The site on this target sets a mixed chemical problem. Part of it is greasy, with Phe50, Ile51, Phe85 and Leu86 offering nonpolar surface. Close by, the chain ends in a polar, charged stretch, Lys87, Lys88, Glu89 and Asn90, where exposed backbone groups also look for partners. A binder has to cover the first without leaving the second unsatisfied.

The target is an Immunity protein 35 domain-containing protein from Acinetobacter gyllenbergii, and the shown sequence may be one domain of it. The binder is a nanobody, whose three CDR loops supply most of the contacts. The structures and the binding outcomes described here are all computed; none has been measured. Residues are numbered sequentially along each chain as shown, not by an antibody scheme.

Target sequence: MKNISLDTAKEIIETKLTKISKESGEKCVIASIHELKDDRWIFGYNTEAFIKYNKISHCLAGNIPFFVSKTGELRHLTNDEYNSFLKKEN

Starting binder sequence: QVQLVESGGGLVQAEGSLRLSCLVSGDGFFAFNQGWYRQAPGKQREFVARILFFPNIKYADSVRGRFTISKDNSKKTLYLQMGSLQPEDTAVYYCRLKGKNSYWGQGTQVTVSS

Predicted structure:
């Protein structure tokens, strides 16, 4: 079974964010990428207005990051996973 | 290639303020962990503050309430606003980006006189 590249993982996320952007009417972009062991990733996202142009009023809350598996499965982190990650990461 | 350039350090009297800047060049744009560390003479490098997953922020207990981390993505610059400075804050301050690898700046000296 072949692991996907970071570029492929980014493409998966960007496709998902395009859908989210259309549904919400607010353009969303990748805000951060965290590479885990074995070619797994956590992607943070927020609005383009906030990320690129510092429009603080457009900063999302409740935008739980996405997890992408080494074979390209996409899901949100659970709240427990997210909170555990924040607690451990310096 | 990722390069980090700190600036804004210097000599300041106790209770004073400084703002440190870290200009990021290259592929550091997507680093998930962006932060500041410091190293005082004879001590190990220690954590000061970091931003994850905009806008999740964490501070070391020793600086909470006195220091503020922020960033301006359009200028590719990470900031540390330091207030109520004490002699114990004297150190070389380093910015750090952590993505696939960790990248460090060369540091900027902050000296707080009593």
């Amino acid at each position: 079974m072949k692991n996907i590249s970071l570029d492929t993982a980014k493409e998966i996320i960007e496709t998902k964010l395009t859908k989210i952007s259309k549904e919400s009417g607010e353009k969303c972009v990748i805000a951060s990428i965290h590479e885990l062991k074995d070619d797994r990733w956590i992607f943070g996202y927020n609005t383009e207005a906030f990320i690129k142009y510092n429009k603080i009023s457009h900063c999302l809350a409740g935008n739980i990051p996405f997890f992408v598996s080494k074979t390209g499965e996409l899901r949100h982190l659970t709240n427990d996973e997210y909170n555990s990650f924040l607690k451990k990461e310096n | 290639q990722v390069q980090l350039v700190e600036s804004g350090g210097g000599l300041v009297q106790a209770e004073g303020s400084l703002r440190l800047s870290c200009l990021v060049s290259g592929d550091g744009f997507f680093a998930f962990n962006q932060g500041w560390y410091r190293q005082a003479p004879g001590k190990q490098r220690e954590f000061v503050a970091r931003i994850l997953f905009f806008p999740n922020i964490k501070y070391a207990d020793s600086v909470r309430g006195r220091f503020t981390i922020s960033k301006d993505n359009s200028k590719k610059t990470l900031y540390l606003q330091m207030g109520s400075l004490q002699p114990e804050d004297t150190a070389v301050y380093y910015c750090r980006l952590k993505g696939k690898n960790s990248y460090w700046g060369q540091g900027t000296q902050v000296t707080v006189s009593s």

Each mutant below is made from the best design so far, which at first is the starting binder.

When you have a moment, I would like to know how the mutant carrying arginine 50 to serine and arginine 96 to threonine compares with the best design so far in its affinity for the target.

Prediction: it falls short, and the starting binder stays the best design so far. In that binder, Arg50 in CDR2 hydrogen-bonds through its side chain to the backbone of the target's Leu86 and Glu89 and lies against Asn90, while Arg96 in CDR3 only grazes Asn90. The mutant's modelled placement is too uncertain to show new contacts. Serine is probably too short to replace Arg50's reach, but the two mutations come together, so neither can be blamed alone.

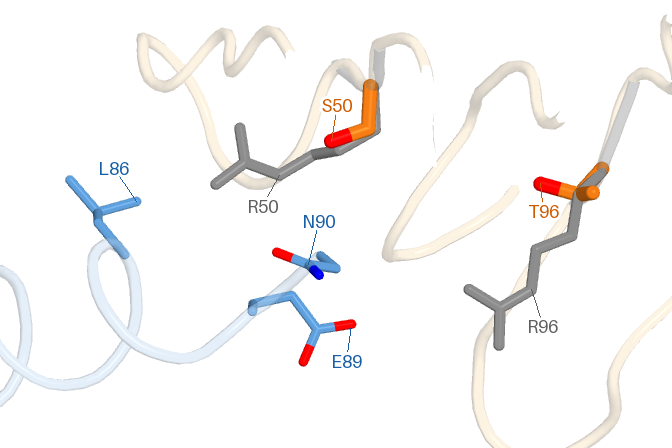
Arginine 50 to serine and arginine 96 to threonine, laid onto the earlier design's pose, near the target's Leu86, Glu89 and Asn90; the old side chains are gray, the new ones orange and the target's residues blue. The close-ups each come from a single predicted structure, whose polar contacts are dashed; some don't hold up in repeat predictions, and the text doesn't count them.

Suppose leucine 52 to isoleucine and serine 102 to valine were present. Would this binder become a poorer binder of the target?

Prediction: no, a better one, and both mutations are carried forward. Leu52, in CDR2, rests on the target's Phe85 and Glu89; Ile52 keeps both neighbors and adds Leu86. Residue 102, in CDR3, has no lasting contact with the target before or after. The extra nonpolar contact at 52 may help, though this mutant alone doesn't separate the two mutations.

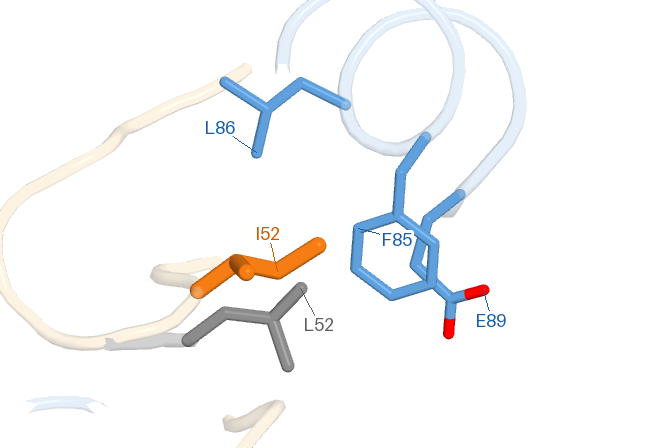
Leucine 52 to isoleucine, with the target's Phe85, Leu86 and Glu89.

Is asparagine 33 to glutamate likely to be harmful to binding?

Prediction: yes, very harmful, so the best design so far is kept. Asn33, in CDR1, hydrogen-bonds to the target's Glu89 and, through its side chain, to the backbone of Asn90. With glutamate there, the model finds no placement reliable enough to read contacts from. A likely reason is charge: glutamate brings a second negative group up to Glu89, and like charges repel.

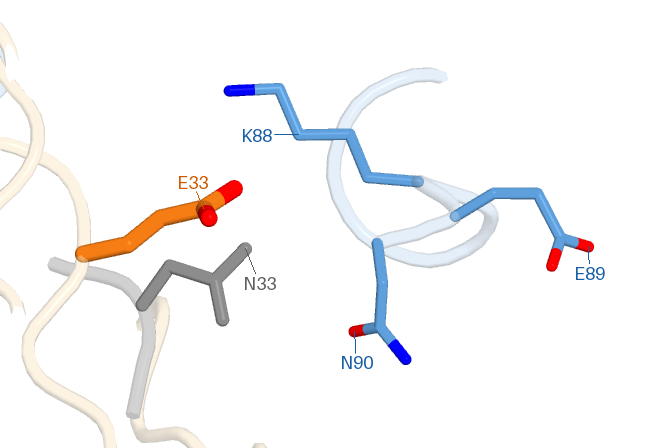
Asparagine 33 to glutamate, with the target's Lys88, Glu89 and Asn90.

Say what isoleucine 52 to leucine, which restores the starting residue at this position, does to the interaction with the target.

Prediction: it loosens the interaction, and isoleucine stays. Ile52 touches the target's Phe85, Leu86 and Glu89, whereas the leucine mutant has no dependable modelled placement to compare. Both side chains are nonpolar and the same size, so the difference probably lies in their shape. Because only this position changes, the result supports isoleucine at 52 in its own right, at least with Val102 present.

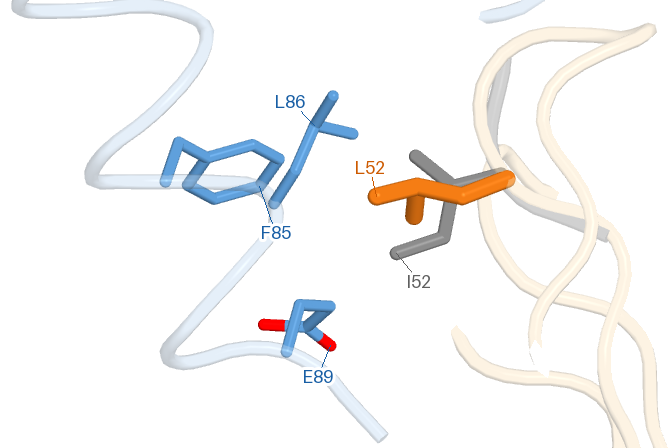
Isoleucine 52 to leucine, with the target's Phe85, Leu86 and Glu89.

How does the mutant with phenylalanine 30 to serine and glycine 99 to serine compare with the best design so far in its affinity for the target?

Prediction: it outperforms that design, and both mutations are carried forward. Phe30, in CDR1, has only glancing contact with the target's Ala31, Ser32, Ile33 and Ile51. Ser30 instead forms a hydrogen bond between its own backbone and that of Ile33. Ser99, in CDR3, comes lightly near Ile33 and His34, and the binder's Phe32 gains contact with Ile33. The new backbone bond may contribute, but the pair isn't separated.

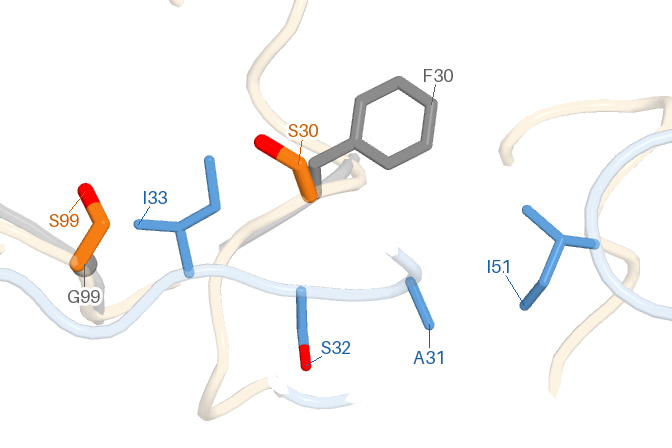
Phenylalanine 30 to serine and glycine 99 to serine, with the target's Ala31, Ser32, Ile33 and Ile51.

Suppose phenylalanine 53 to glycine were present. Would this binder become a poorer binder of the target?

Prediction: yes, a much poorer one, and phenylalanine is retained. Phe53, in CDR2, sits among the target's Ser32, Ile42, Gly44, Pro65, Tyr82 and Phe85, one of the broadest sets of contacts in the binder. The glycine mutant gives no trustworthy placement. Glycine has no side chain to fill that space, which probably accounts for much of the loss.

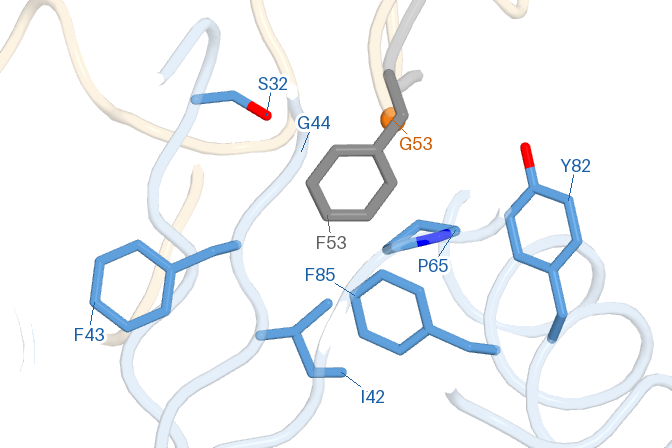
Phenylalanine 53 to glycine, with the target's Ser32, Ile42, Phe43, Gly44, Pro65, Tyr82 and Phe85.

Is phenylalanine 32 to threonine likely to be harmful to binding?

Prediction: yes, severely, and the best design so far is unchanged. Phe32, in CDR1, lies against the target's Ile33, His34, Phe85 and Glu89. Its contacts can't be followed into the mutant, whose modelled position is unsure. Threonine is smaller, more polar and not aromatic, so it likely covers too little of this surface, Phe85 especially.

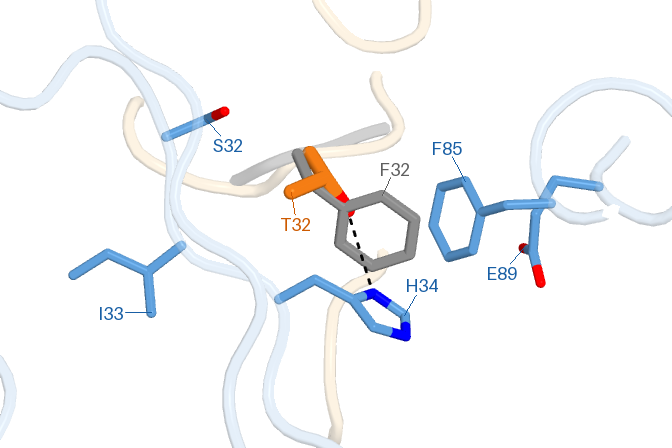
Phenylalanine 32 to threonine, with the target's Ser32, Ile33, His34, Phe85 and Glu89.

Say what serine 30 to glutamine does to the interaction with the target.

Prediction: it loosens the interaction greatly, so serine stays. The backbone hydrogen bond between residue 30 and the target's Ile33 survives. Elsewhere the binder shifts: the side chains of Asn33 and Arg50 lose hydrogen bonds to the backbone of Asn90 and Leu86, and Phe54 leaves Cys59. In return, Tyr37 bonds to the backbone of Asn90, Pro55 meets Cys59 and Lys58 meets Asn90. The larger glutamine may disturb the fit, but these mixed changes don't fully explain so large a drop.

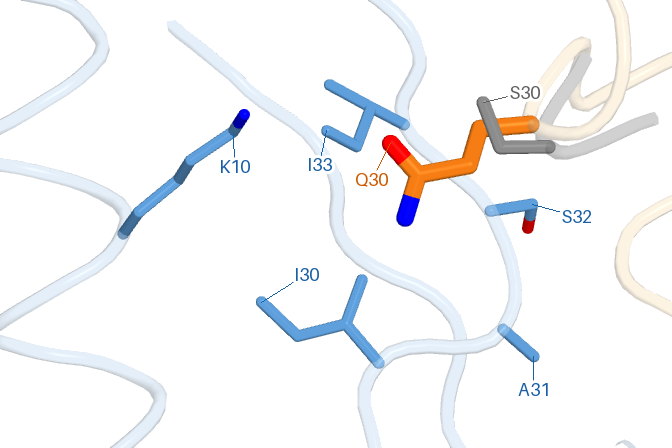
Serine 30 to glutamine, with the target's Lys10, Ile30, Ala31, Ser32 and Ile33.

How does the mutant with lysine 58 to arginine compare with the best design so far in its affinity for the target?

Prediction: it falls far short, and lysine is kept. Lys58, in CDR2, hydrogen-bonds through its side chain to the backbone of the target's Lys87 and also to Asn90. Arg58 has only loose contact with Leu86, Lys87, Glu89 and Asn90. Meanwhile Ile52 loses Phe85, and Phe53 loses Tyr82. Both residues are positively charged, so charge alone isn't enough; arginine's bulkier end group probably fits less well here.

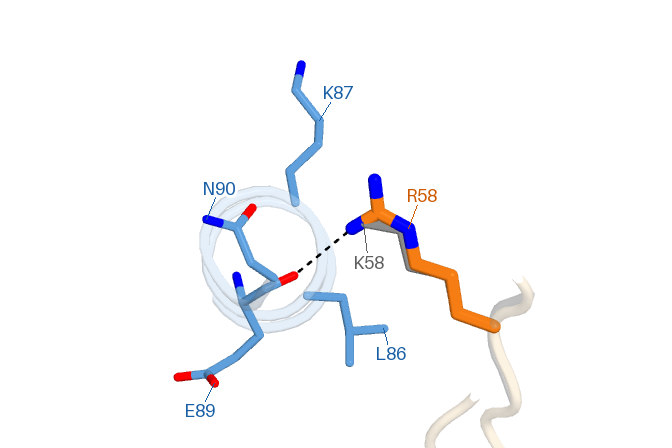
Lysine 58 to arginine, with the target's Leu86, Lys87, Glu89 and Asn90.

Suppose asparagine 33 to glutamine and lysine 58 to glutamate were present. Would this binder become a poorer binder of the target?

Prediction: yes, a far poorer one, and neither mutation is adopted. Before the change, Asn33 bonds to the target's Glu89 and the backbone of Asn90, while Lys58 bonds to Asn90 and the backbone of Lys87. Neither replacement can be placed with confidence. Turning Lys58 into a negative residue near Glu89 is a plausible source of trouble, but glutamine 33 arrives with it and the shares can't be divided.

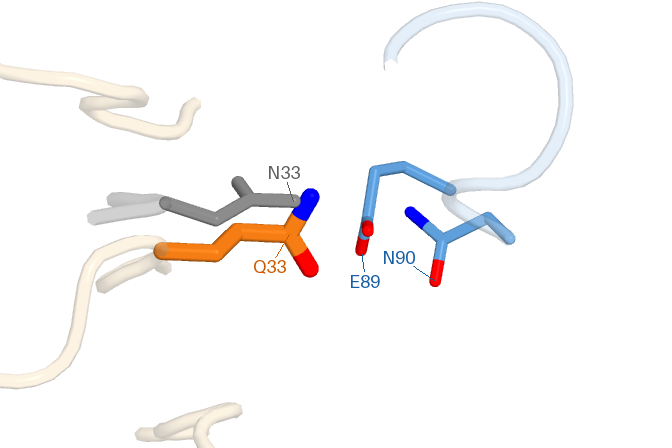
Asparagine 33 to glutamine, with the target's Glu89 and Asn90.

Is proline 55 to isoleucine likely to be harmful to binding?

Prediction: no, likely very beneficial, and isoleucine is carried forward. In the best design so far, Pro55 in CDR2 has no lasting contact with the target. Ile55 reaches Phe50, and its neighbor Phe54 gains Ala31 and Ile51 while leaving Cys59. The backbone hydrogen bond from Ser30 to Ile33 disappears, so the gain comes despite a loss. Added nonpolar contact around Phe50 is the likeliest reason.

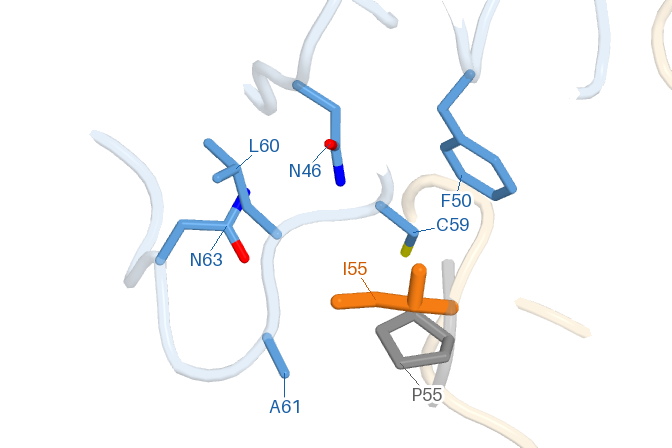
Proline 55 to isoleucine, with the target's Asn46, Phe50, Cys59, Leu60, Ala61 and Asn63.

Say what phenylalanine 54 to leucine does to the interaction with the target.

Prediction: it loosens the interaction greatly, and phenylalanine remains. Phe54, in CDR2, lies against the target's Ala31, Phe50 and Ile51, and Leu54 touches the same three. The one listed loss is next door, where Ile55 no longer meets Phe50. Leucine's smaller, non-aromatic side chain may fill the space less well, yet the contacts alone don't account for the size of the drop.

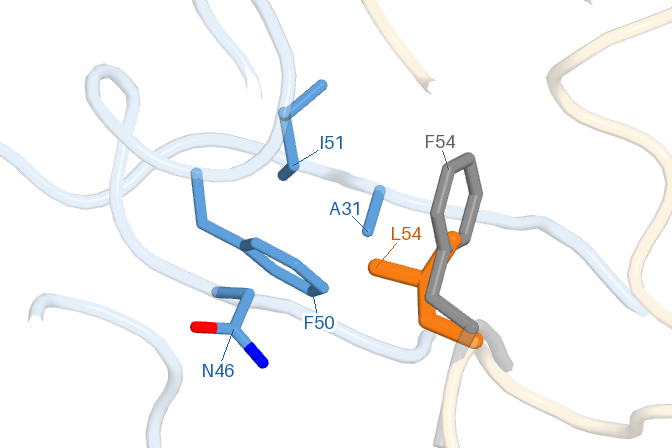
Phenylalanine 54 to leucine, with the target's Ala31, Asn46, Phe50 and Ile51.

How does the mutant with phenylalanine 54 to methionine and asparagine 56 to tyrosine compare with the best design so far in its affinity for the target?

Prediction: it falls far short, and that design stands. Phe54 covers the target's Ala31, Phe50 and Ile51; Asn56, also in CDR2, hydrogen-bonds to Tyr82 and rests on Leu86. The mutant's placement is too doubtful to say what replaces them. Tyrosine is much larger than asparagine and may crowd its spot, but methionine changes a sensitive neighbor at once, so the cause stays open.

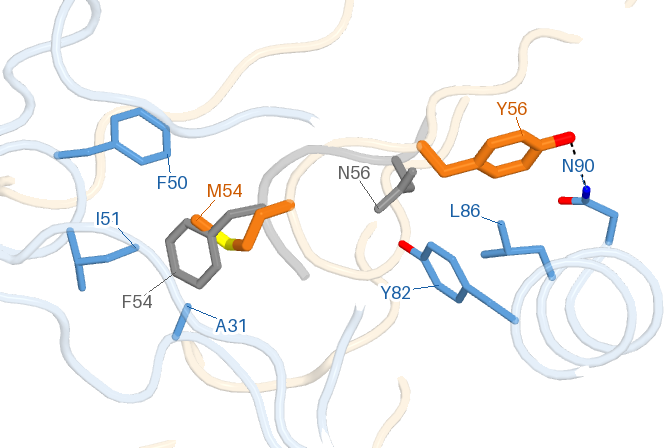
Phenylalanine 54 to methionine and asparagine 56 to tyrosine, with the target's Ala31, Phe50, Ile51, Tyr82, Leu86 and Asn90.

Suppose alanine 31 to proline and lysine 98 to glutamate were present. Would this binder become a poorer binder of the target?

Prediction: yes, a much poorer one, so both are dropped. Ala31, in CDR1, only brushes the target's Ser32, while Lys98, in CDR3, forms a salt bridge with Glu89. No contacts can be read reliably for the mutant. Glutamate would set negative against negative where opposite charges had met, a likely penalty, though proline's share remains unknown.

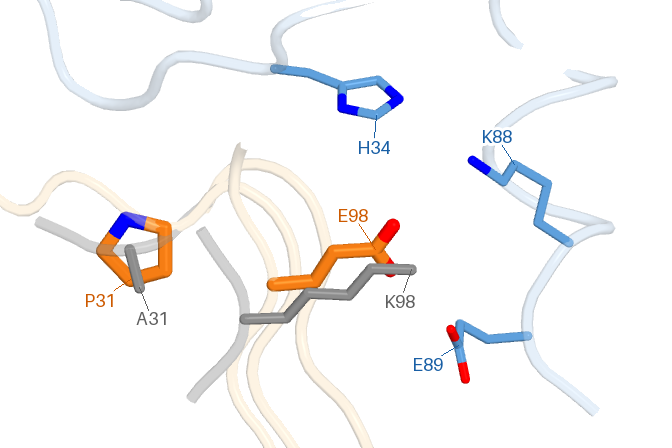
Lysine 98 to glutamate and alanine 31 to proline, with the target's His34, Lys88 and Glu89.

Is phenylalanine 53 to tyrosine likely to be harmful to binding?

Prediction: yes, strongly so, and phenylalanine is kept. Phe53 now touches the target's Ser32, Ile42, Gly44, Pro65 and Tyr82. The tyrosine mutant has no modelled position firm enough to compare. Tyrosine keeps the aromatic ring but adds a polar hydroxyl, which probably sits poorly in these largely nonpolar surroundings.

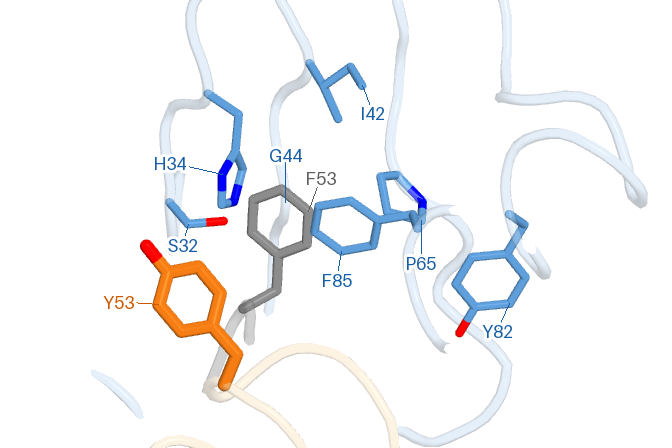
Phenylalanine 53 to tyrosine, with the target's Ser32, His34, Ile42, Gly44, Pro65, Tyr82 and Phe85.

Say what phenylalanine 32 to histidine and phenylalanine 53 to tyrosine do together to the interaction with the target.

Prediction: they loosen it greatly, and the best design so far is unchanged. Phe32 rests on the target's His34, Phe85 and Glu89, and Phe53 on Ser32, Ile42, Gly44, Pro65 and Tyr82. Again the mutant can't be placed with confidence. Tyrosine 53 is predicted to be very costly by itself, so this result says little about histidine, which is more polar than phenylalanine.

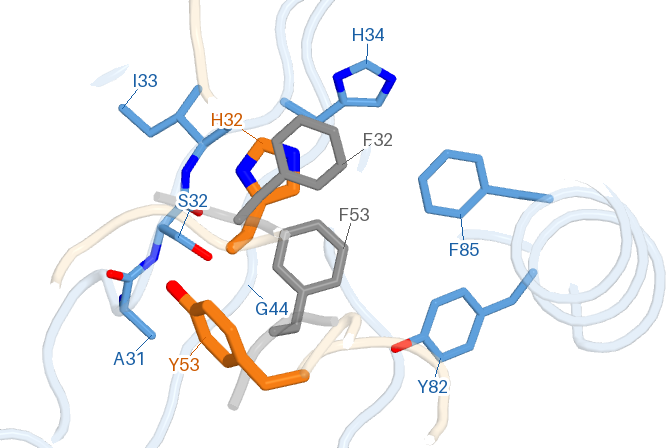
Phenylalanine 53 to tyrosine and phenylalanine 32 to histidine, laid onto the earlier design's pose, with the target's Ala31, Ser32, Ile33, His34, Gly44, Tyr82 and Phe85.

How does the mutant with asparagine 33 to isoleucine and phenylalanine 54 to threonine compare with the best design so far in its affinity for the target?

Prediction: it falls far short, and neither mutation is kept. Ile33 still touches the target's Glu89 and Asn90 but loses both of asparagine's hydrogen bonds, which a nonpolar side chain can't make. Thr54 retains Phe50 and gives up Ala31 and Ile51. Phe32 also loses Phe85, and Phe53 loses Ser32 and Gly44. Ser30's backbone bond to Ile33 and an Asp72 contact with Asn54 don't make up the difference. The two mutations' effects can't be separated.

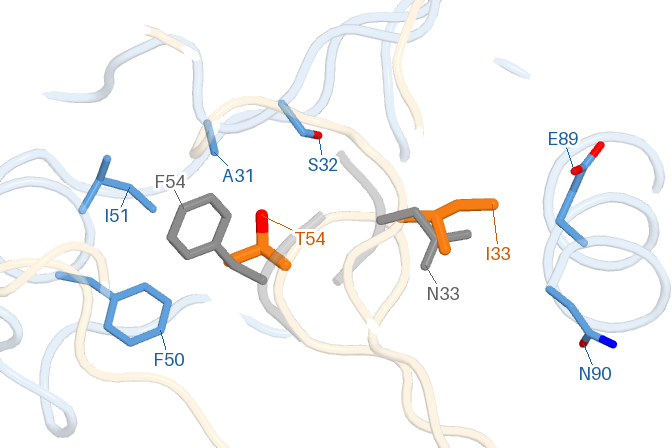
Phenylalanine 54 to threonine and asparagine 33 to isoleucine, with the target's Ala31, Ser32, Phe50, Ile51, Glu89 and Asn90.

Suppose isoleucine 52 to aspartate and phenylalanine 54 to leucine were present. Would this binder become a poorer binder of the target?

Prediction: yes, a far poorer one, and the best design so far holds. Ile52 touches the target's Phe85, Leu86 and Glu89, and Phe54 touches Ala31, Phe50 and Ile51. The mutant yields no reliable contacts. Aspartate would put a negative charge beside greasy residues and Glu89, an unfavorable setting, but leucine 54 is already predicted to be very harmful alone, so aspartate's part is unproven.

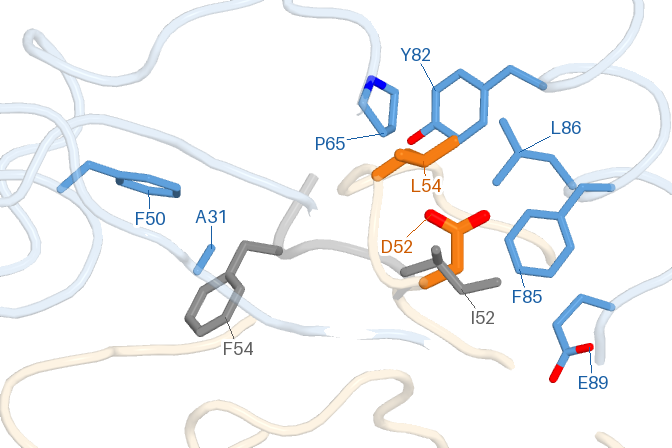
Phenylalanine 54 to leucine and isoleucine 52 to aspartate, laid onto the earlier design's pose, with the target's Ala31, Phe50, Pro65, Tyr82, Phe85, Leu86 and Glu89.

Which design is the overall best?

Prediction: it is the one with isoleucine 52, valine 102, serine 30, serine 99 and isoleucine 55, and its computed binding is far better than the starting binder's.

Final binder sequence: QVQLVESGGGLVQAEGSLRLSCLVSGDGFSAFNQGWYRQAPGKQREFVARIIFFINIKYADSVRGRFTISKDNSKKTLYLQMGSLQPEDTAVYYCRLKSKNVYWGQGTQVTVSS

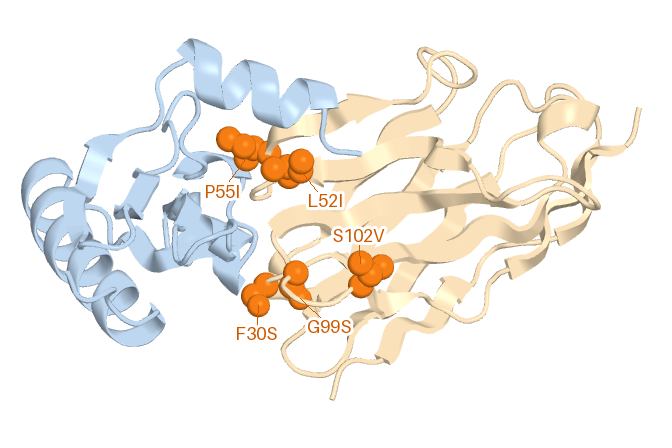
The whole final complex, with the target pale blue, the binder pale orange, and the side chains that differ from the start shown as orange spheres.

What, then, does this target want from a binder?

Prediction: the models favor a greasy CDR2 flanked by precise polar contacts. Positions 53 and 54 want phenylalanine: glycine or tyrosine at 53, and leucine at 54, are each very costly alone. Position 52 favors isoleucine over leucine, and 55 favors isoleucine over proline. In CDR1, position 32 wants phenylalanine rather than threonine, and 30 favors serine over glutamine. Near the target's Glu89 and Asn90, asparagine 33 and lysine 58 do work that glutamate and arginine, respectively, fail to replace. Arginine 50 and lysine 98 also appear valuable from their contacts, though each was changed only alongside another residue. The predictions advise against negative charge facing Glu89, polar groups in the pocket around Phe53, and the assumption that a similar side chain will serve equally well.